# Mutating a minibinder against a substrate binding domain-containing protein

The target is a substrate binding domain-containing protein from Pseudomonadota.

Target sequence: MHLTQAVNVFLREHPNLSIHLELSDKLLDLVAERIDLAVRITNHPDPNLVARKLAPCRSLIAATPEYFARFGTPKHPEDLRHHRYLTHANINRKEWFFYQENQELVLELTSQLTTNETTVLLNSVLSHSGVAMLPKYLIEDYLQNGQLQAVLTDWQLPEFAIYLLYPSRHKLPLAVRALVDFLAGYFADRDW

Starting binder sequence: SPDRFPPPIPFDGFGSSLEAEALSERRLRVRLREGNYELDLELELTDDGTLVVRSARERVSPSQ

The two are predicted to dock like this:
């Protein structure tokens, strides 16, 4: 995705790299306990960390054209009450906020599917199973090729942001600082 | 503006993350996760200020 794209741009600039593919769940457990830098998508970064905003992370309400042909294209957020609303567990809320100019609409929605796996959510939407709020960066290619259609775009949704997070009590090692500078540069000129 | 009204949601977004651990002053390990894709890199800062990749491991988990 866009983090993967940023890293892949970096990798392509280093042609002497050897890549080792491993199929192992154990590799990931060792890294999680000693984090000097993290990139997170959130609207509430941990207040105990230094947080540097890299970019906004905008969301869109989207589904396939086939889904909308069967269930109707919503023209107002309240129309979502009659749709199969799908959501990620991390953003599943009782109340959903929609903004238009100075107006705020608060809507209670019950999801038909809640998952903690972004791939499952996206694949369910792509399989015509419902409509979801999804990050723009995740679905941008599907919007461009017509597999997904954004709706209610005259309404604003709550915004998330991409943050760099690191402890305030430590000087950053030189390599970590270099990575921070690379990531900040990469995100600075993109529309997110 | 929308940023005046969003409810607080203390979470890591849609399952995308990048985490780094310093191995030394000039070396770090980076772990990227996006969906079922994972990438583990070891980077080194050279004397001329360039980050170079010393190793890379990637994994694609089966969909469940």
């Amino acid at each position: 995705m866009h983090l993967t794209q940023a890293v892949n741009v970096f990798l392509r600039e280093h042609p002497n790299l050897s890549i080792h593919l491993e199929l192992s769940d154990k590799l990931l457990d060792l890294v999680a306990e000693r984090i000097d830098l993290a990139v997170r998508i959130t609207n509430h970064p941990d207040p105990n960390l230094v947080a540097r905003k890299l970019a906004p992370c905008r969301s869109l309400i989207a589904a396939t054209p086939e889904y909308f042909a069967r269930f109707g294209t919503p023209k107002h957020p309240e129309d979502l009450r009659h749709h199969r609303y799908l959501t990620h567990a991390n953003i599943n809320r009782k109340e959903w906020f929609f903004y238009q100019e100075n107006q705020e609409l608060v809507l209670e929605l019950t999801s038909q599917l809640t998952t903690n796996e972004t791939t499952v959510l996206l694949n369910s939407v792509l399989s015509h199973s419902g409509v979801a709020m999804l990050p723009k960066y995740l679905i941008e290619d599907y919007l461009q090729n017509g597999q997904l259609q954004a709706v209610l775009t005259d309404w604003q949704l709550p915004e998330f942001a991409i943050y760099l997070l690191y402890p305030s009590r430590h000087k950053l090692p030189l390599a970590v600082r270099a990575l921070v500078d690379f990531l900040a540069g990469y995100f600075a000129d993109r529309d997110w | 503006s929308p940023d005046r009204f969003p409810p607080p949601i203390p979470f890591d977004g849609f399952g995308s993350s990048l985490e780094a651990e310093a191995l030394s002053e000039r070396r770090l390990r980076v772990r990227l996760r996006e969906g079922n894709y994972e990438l583990d890199l070891e980077l080194e800062l050279t004397d001329d200020g360039t980050l170079v990749v010393r190793s890379a491991r990637e994994r694609v988990s089966p969909s469940q």

All structures and outcomes described here are computed predictions, and none is an experimental measurement.

## Step 1: E19D

As a result of E19D, predicted affinity increases over the starting design, and the variant becomes the reference. In the binder's first strand, D19 keeps the salt bridge to target R40 and the contact with I35, but no longer packs against R40. The pose shifts, bringing binder F11 against target V39, I41 and F187. The shorter acid may allow this better hydrophobic fit.

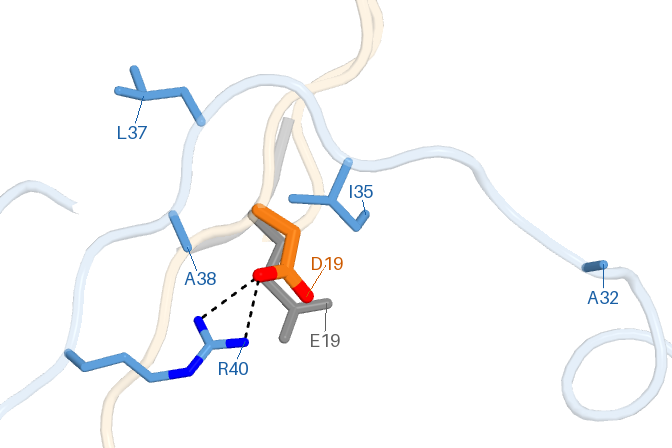
E19D near target I35 and R40, with the old side chain gray, the new one orange and target residues blue. Here and below, any dashes link polar atoms that lie close in one sampled model; a bond that most other predictions lack is treated as absent in the text.

## Step 2: L51A

If L51A is engineered into the binder, the target is predicted to find it a far looser partner. L51, in the fourth strand, rests on the target's helical A178 and L179; with alanine, no reliable pose emerges. A methyl group is probably too small to fill this space.

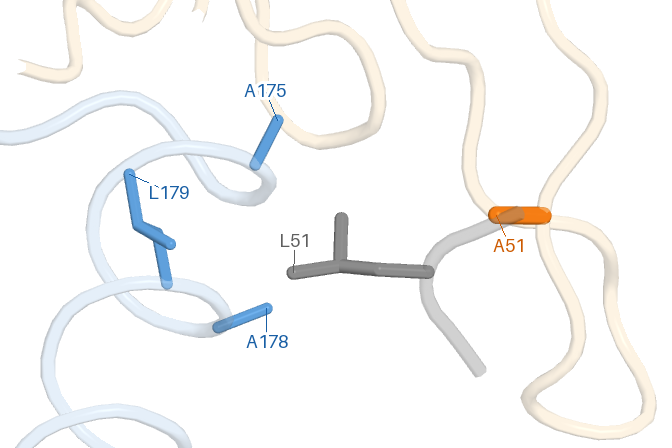
L51A, laid onto the earlier pose, with target A175, A178 and L179.

## Step 3: L45N

Set against the reference, the L45N variant shows inferior predicted binding. This third-strand residue still meets target L174 and A175 but loses A178. The pose shifts, and binder F11 gives up the contacts gained in step 1. A polar amide seems a poor match for this nonpolar patch.

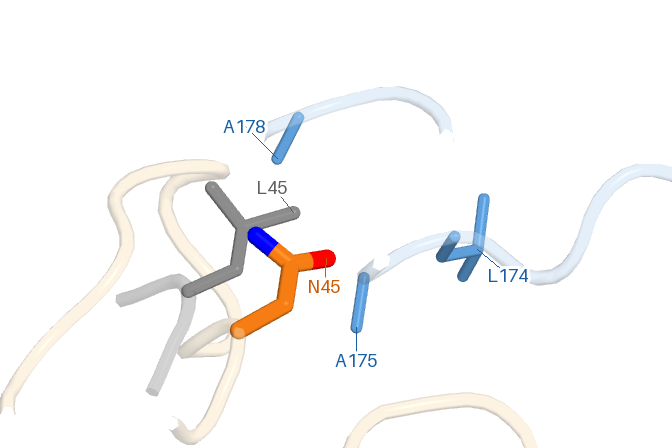
L45N with target L174, A175 and A178.

## Step 4: D19P and L45M

Together, D19P and L45M are expected to leave the binder far less able to bind. No dependable pose is found. Proline removes the charge that pairs with target R40 and can distort a strand, while methionine changes the shape presented to target L174, A175 and A178. Either could be responsible.

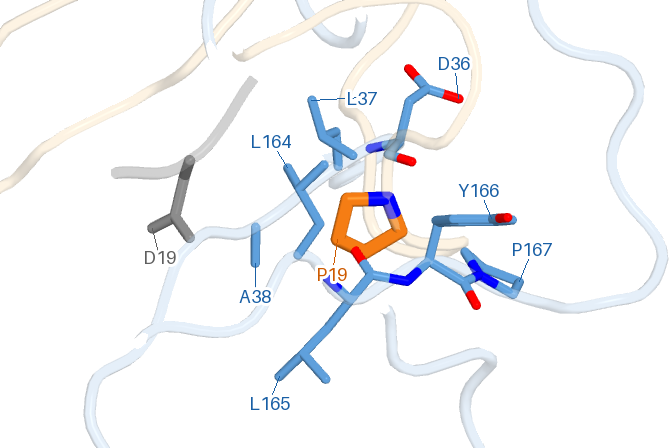
D19P, laid onto the earlier pose, near target D36, L37 and A38.

## Step 5: D12Q

With D12Q, predicted affinity roughly holds, and the reference stays. D12, in the binder's long N-terminal loop, lies against target H2 and Y137, whereas glutamine only grazes Y137 and L138. The pose shifts and binder F14 reaches target C57. The negative charge appears dispensable.

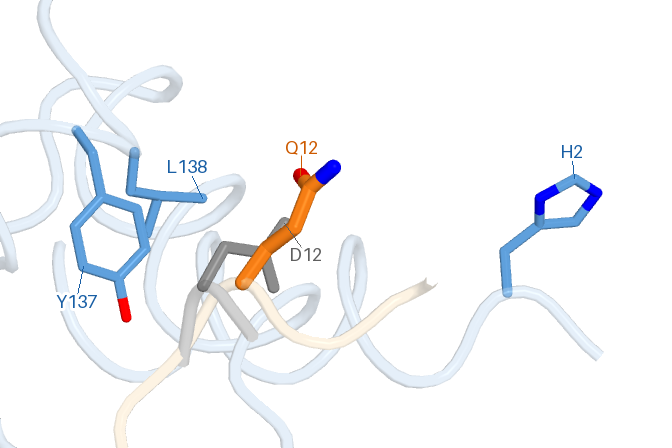
D12Q with target H2, Y137 and L138.

## Step 6: P7L

Once P7L is introduced, the target is predicted to find the binder a tighter partner, and the mutation is kept. The loop proline only brushes target V9. In a shifted pose, leucine settles against the target's helical F182, Y186 and F187, while binder P6, P8 and I9 gain contacts. A branched hydrocarbon plausibly anchors the loop on this aromatic surface.

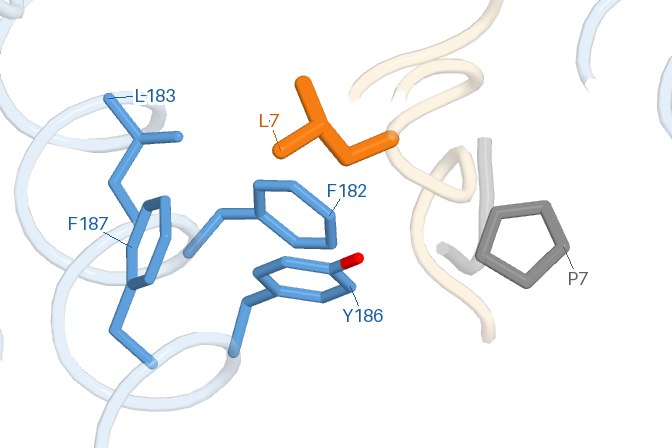
P7L, with the old binder laid onto the new pose, beside target F182, L183, Y186 and F187.

## Step 7: E25T

The E25T variant is practically indistinguishable from the reference in predicted binding and is not kept. In this binder loop, threonine retains packing on target L174 and a backbone hydrogen bond with A175, but loses the P173 contact and the hydrogen bonds to L174. Those interactions apparently add little.

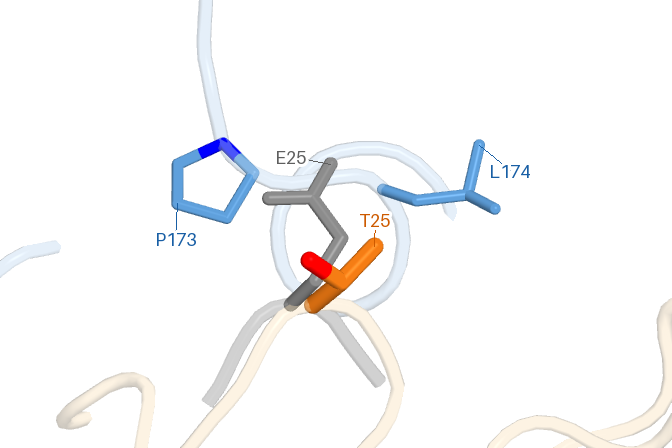
E25T with target P173 and L174.

## Step 8: D12N

D12N is expected to leave the binder about as able to bind, so the reference stands. Asparagine lies against target Y137 and L138 just as aspartate now does, again suggesting that the charge is unimportant.

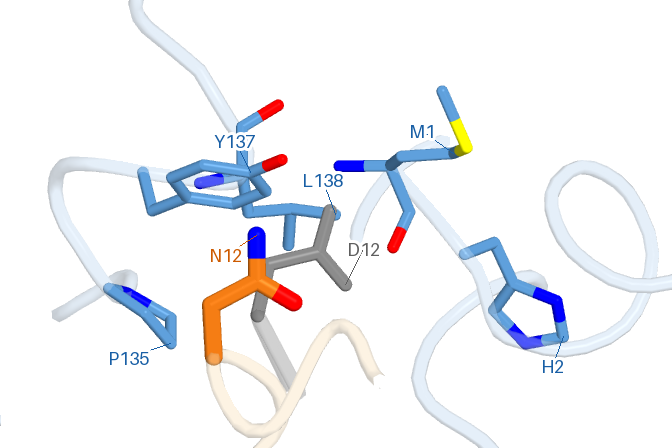
D12N near target P135, Y137 and L138.

## Step 9: L18Y

As a result of L18Y, predicted affinity falls sharply. This first-strand residue keeps its packing on target V39 and its backbone hydrogen bonds to V39 and R40. However, binder P6, L7 and P8 lose contact with target H14, Y186 and F10, respectively. The larger, more polar ring may unsettle the loop indirectly.

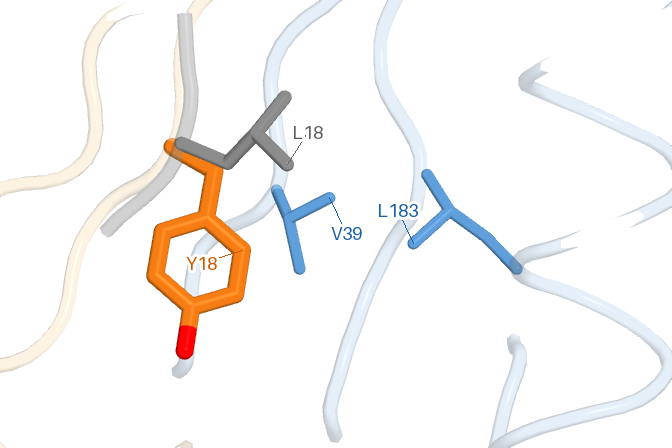
L18Y with target V39 and L183.

## Step 10: D12E

With D12E in place, the target is predicted to find an essentially unchanged partner, and aspartate is retained. Glutamate leaves target Y137 and L138 to pack against M1 and hydrogen-bond to its backbone. Binder position 12 thus seems indifferent among the acids and amides tried.

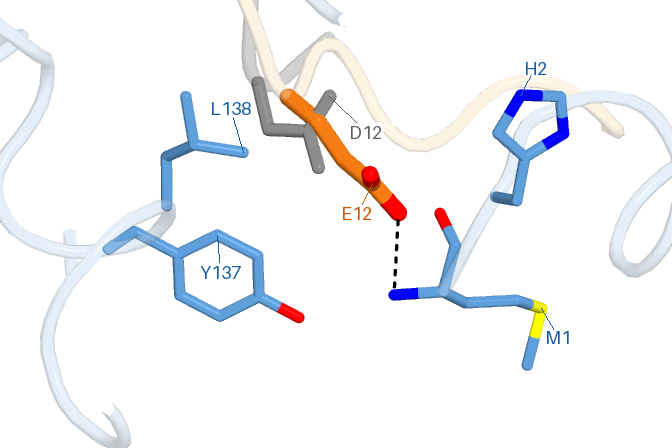
D12E with target M1, H2, Y137 and L138.

## Step 11: L7Q

Compared with the reference, the L7Q variant is predicted to bind less well. Leucine's packing on target F182, Y186 and F187 disappears, and glutamine finds no lasting contact. The pose shifts, and new backbone hydrogen bonds to target I41 and T42 apparently fail to compensate. Together with step 6, this suggests that the site needs both reach and hydrophobicity.

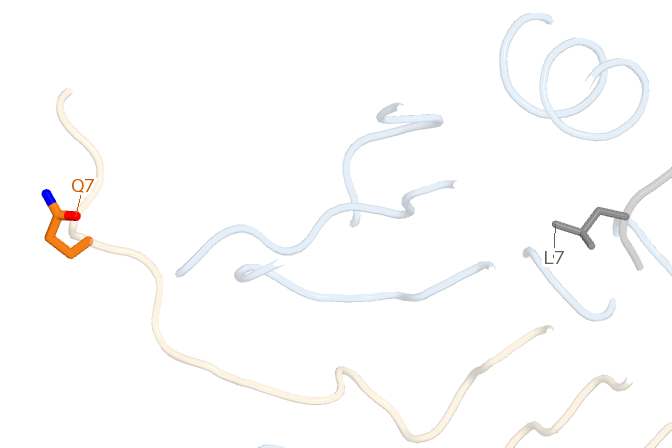
L7Q, with the old binder laid onto the new pose and no target residue close enough to be drawn.

## Step 12: R33D and L45T

R33D and L45T are expected to leave the binder much less able to bind. Binder R33, in the second strand, only skims target L28 and V31, whereas L45 packs against target L174, A175 and A178. Neither replacement holds a contact in the shifted pose. Losing the leucine would fit step 3, but the charge reversal may also contribute.

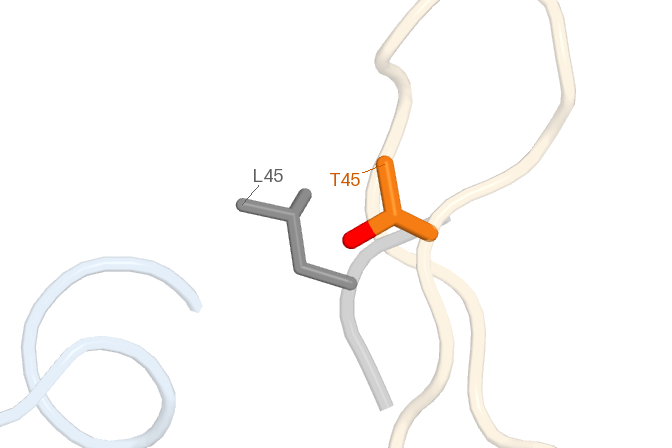
L45T, with the old binder laid onto the new pose and no target residue close enough to be drawn.

## Step 13: L39F

After L39F, predicted affinity stays about level, and the mutation is not adopted. The third-strand leucine touches target V7, while phenylalanine makes no persistent contact. This position probably contributes little.

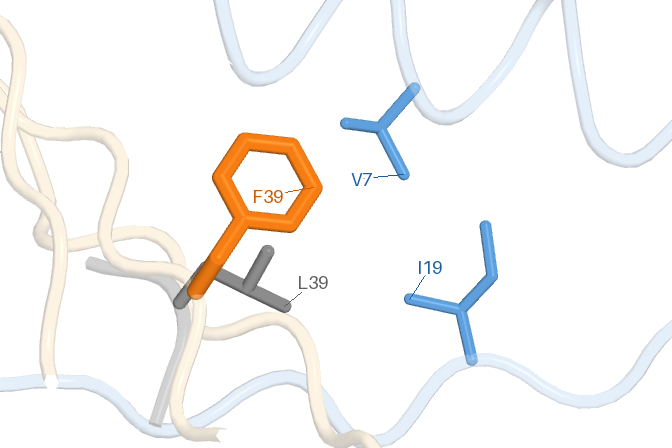
L39F with target V7 and I19.

## Step 14: E58R and V60I

If E58R and V60I are built in, the target is predicted to find a looser partner. Both fourth-strand residues keep their backbone hydrogen bonds along target H20, E22 and S24. R58 loses packing on target I19, I60 still touches L21 and L23, and binder I9 and Y37 lose contacts with target L3 and V7. These modest changes do not single out either mutation.

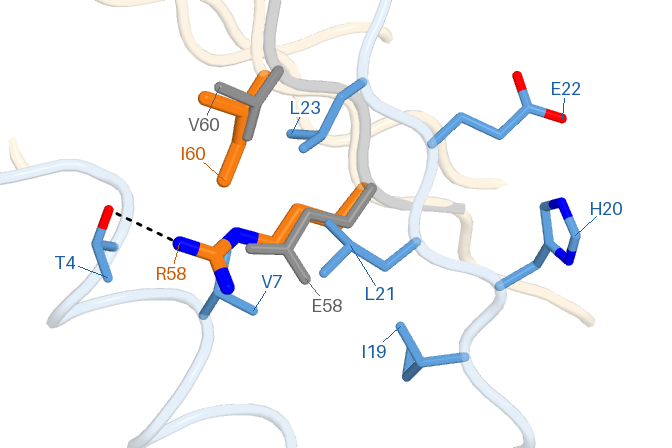
E58R and V60I along target I19, H20, L21, E22 and L23.

## Step 15: P6E and E21T

Against the reference, the P6E and E21T variant shows far superior predicted binding, and both mutations are carried forward. In the first strand, T21 keeps the packing on target R34 and adds a hydrogen bond to its backbone. Binder R29 gains a salt bridge with target E33, and binder P2 reaches target P15.

In the loop, E6 gives up proline's packing on target F10 and H14 and sits near the like-charged E13, which does not explain a gain. Threonine's strand preference and new hydrogen bond may help, but neither mutation is tested alone.

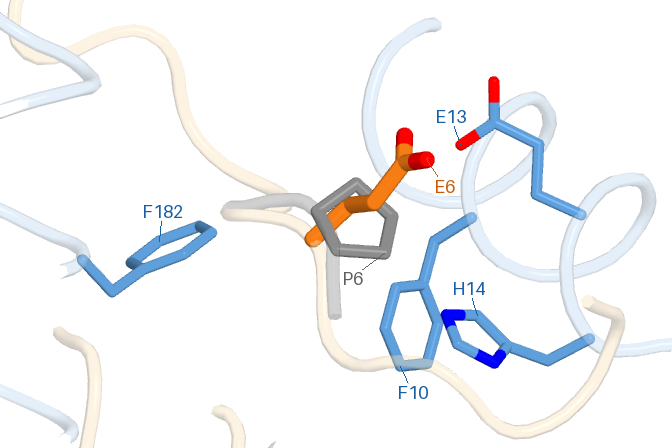
P6E with target F10, E13, H14 and F182.

## Step 16: L18E

L18E is expected to leave the binder far less able to bind. As with tyrosine, the contacts with target V39 and R40 survive while the loop loses some of its own: binder P2 leaves target H14 and P15, and binder L7 leaves F187. Both results suggest that this nonpolar site needs a compact, hydrophobic side chain, even when backbone pairing is intact.

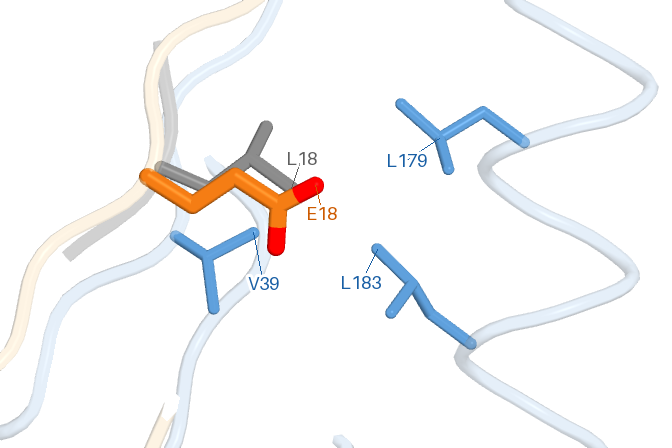
L18E with target V39, L179 and L183.

## Step 17: D3E and D19E

As a result of D3E and D19E, predicted affinity decreases. Binder D3 grazes target H14 and N16, while E3 has no stable contact, and nearby P2 and R4 lose their backbone hydrogen bonds to H14. E19 keeps the salt bridge with target R40 and the packing on I35. The decline agrees with the preference for aspartate in step 1, although D3E may share in it.

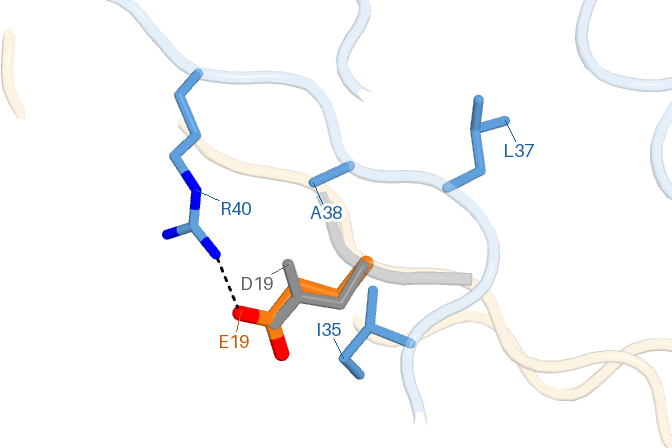
D19E with target I35, L37, A38 and R40.

## The resulting design

The best design comes from step 15 and carries P6E, P7L, D19 in place of E19, and E21T. Its interface is confidently modelled, and it is predicted to bind far better than the starting binder.

Final binder sequence: SPDRFELPIPFDGFGSSLDATALSERRLRVRLREGNYELDLELELTDDGTLVVRSARERVSPSQ

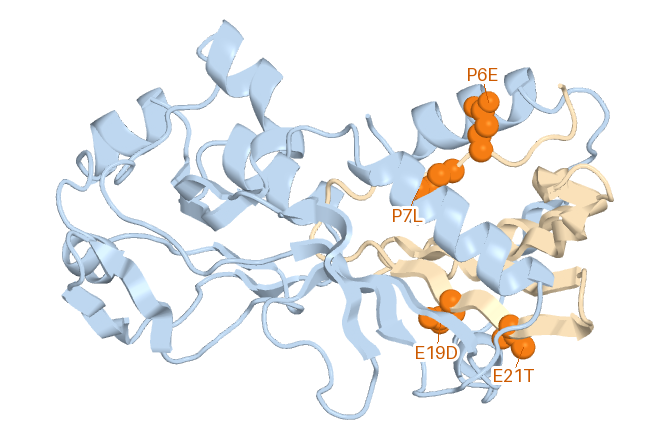
The final complex, with the target pale blue, the binder pale orange and side chains that differ from the start as orange spheres.

## What the target wants from a binder

The predictions favor a binder that pairs its first and fourth strands with target strands around L37–V39 and H20–E22, supported by leucines at four positions. Binder L7 covers target F182, L183, Y186 and F187; L18 sits on target V39; and L45 and L51 cover target L174, A175, A178 and L179. Binder F11 and F14 add aromatic packing, though neither is tested by mutation.

Among polar residues, the predictions favor aspartate over glutamate at binder position 19, opposite target R40, and E6 and T21 as a pair. Binder positions 12, 25 and 39 tolerate the replacements tried.

The changes to avoid are polar side chains at binder positions 7 and 45, tyrosine or glutamate at 18, and alanine at 51. The combinations D19P with L45M, R33D with L45T, E58R with V60I, and D3E with D19E are also predicted to weaken binding.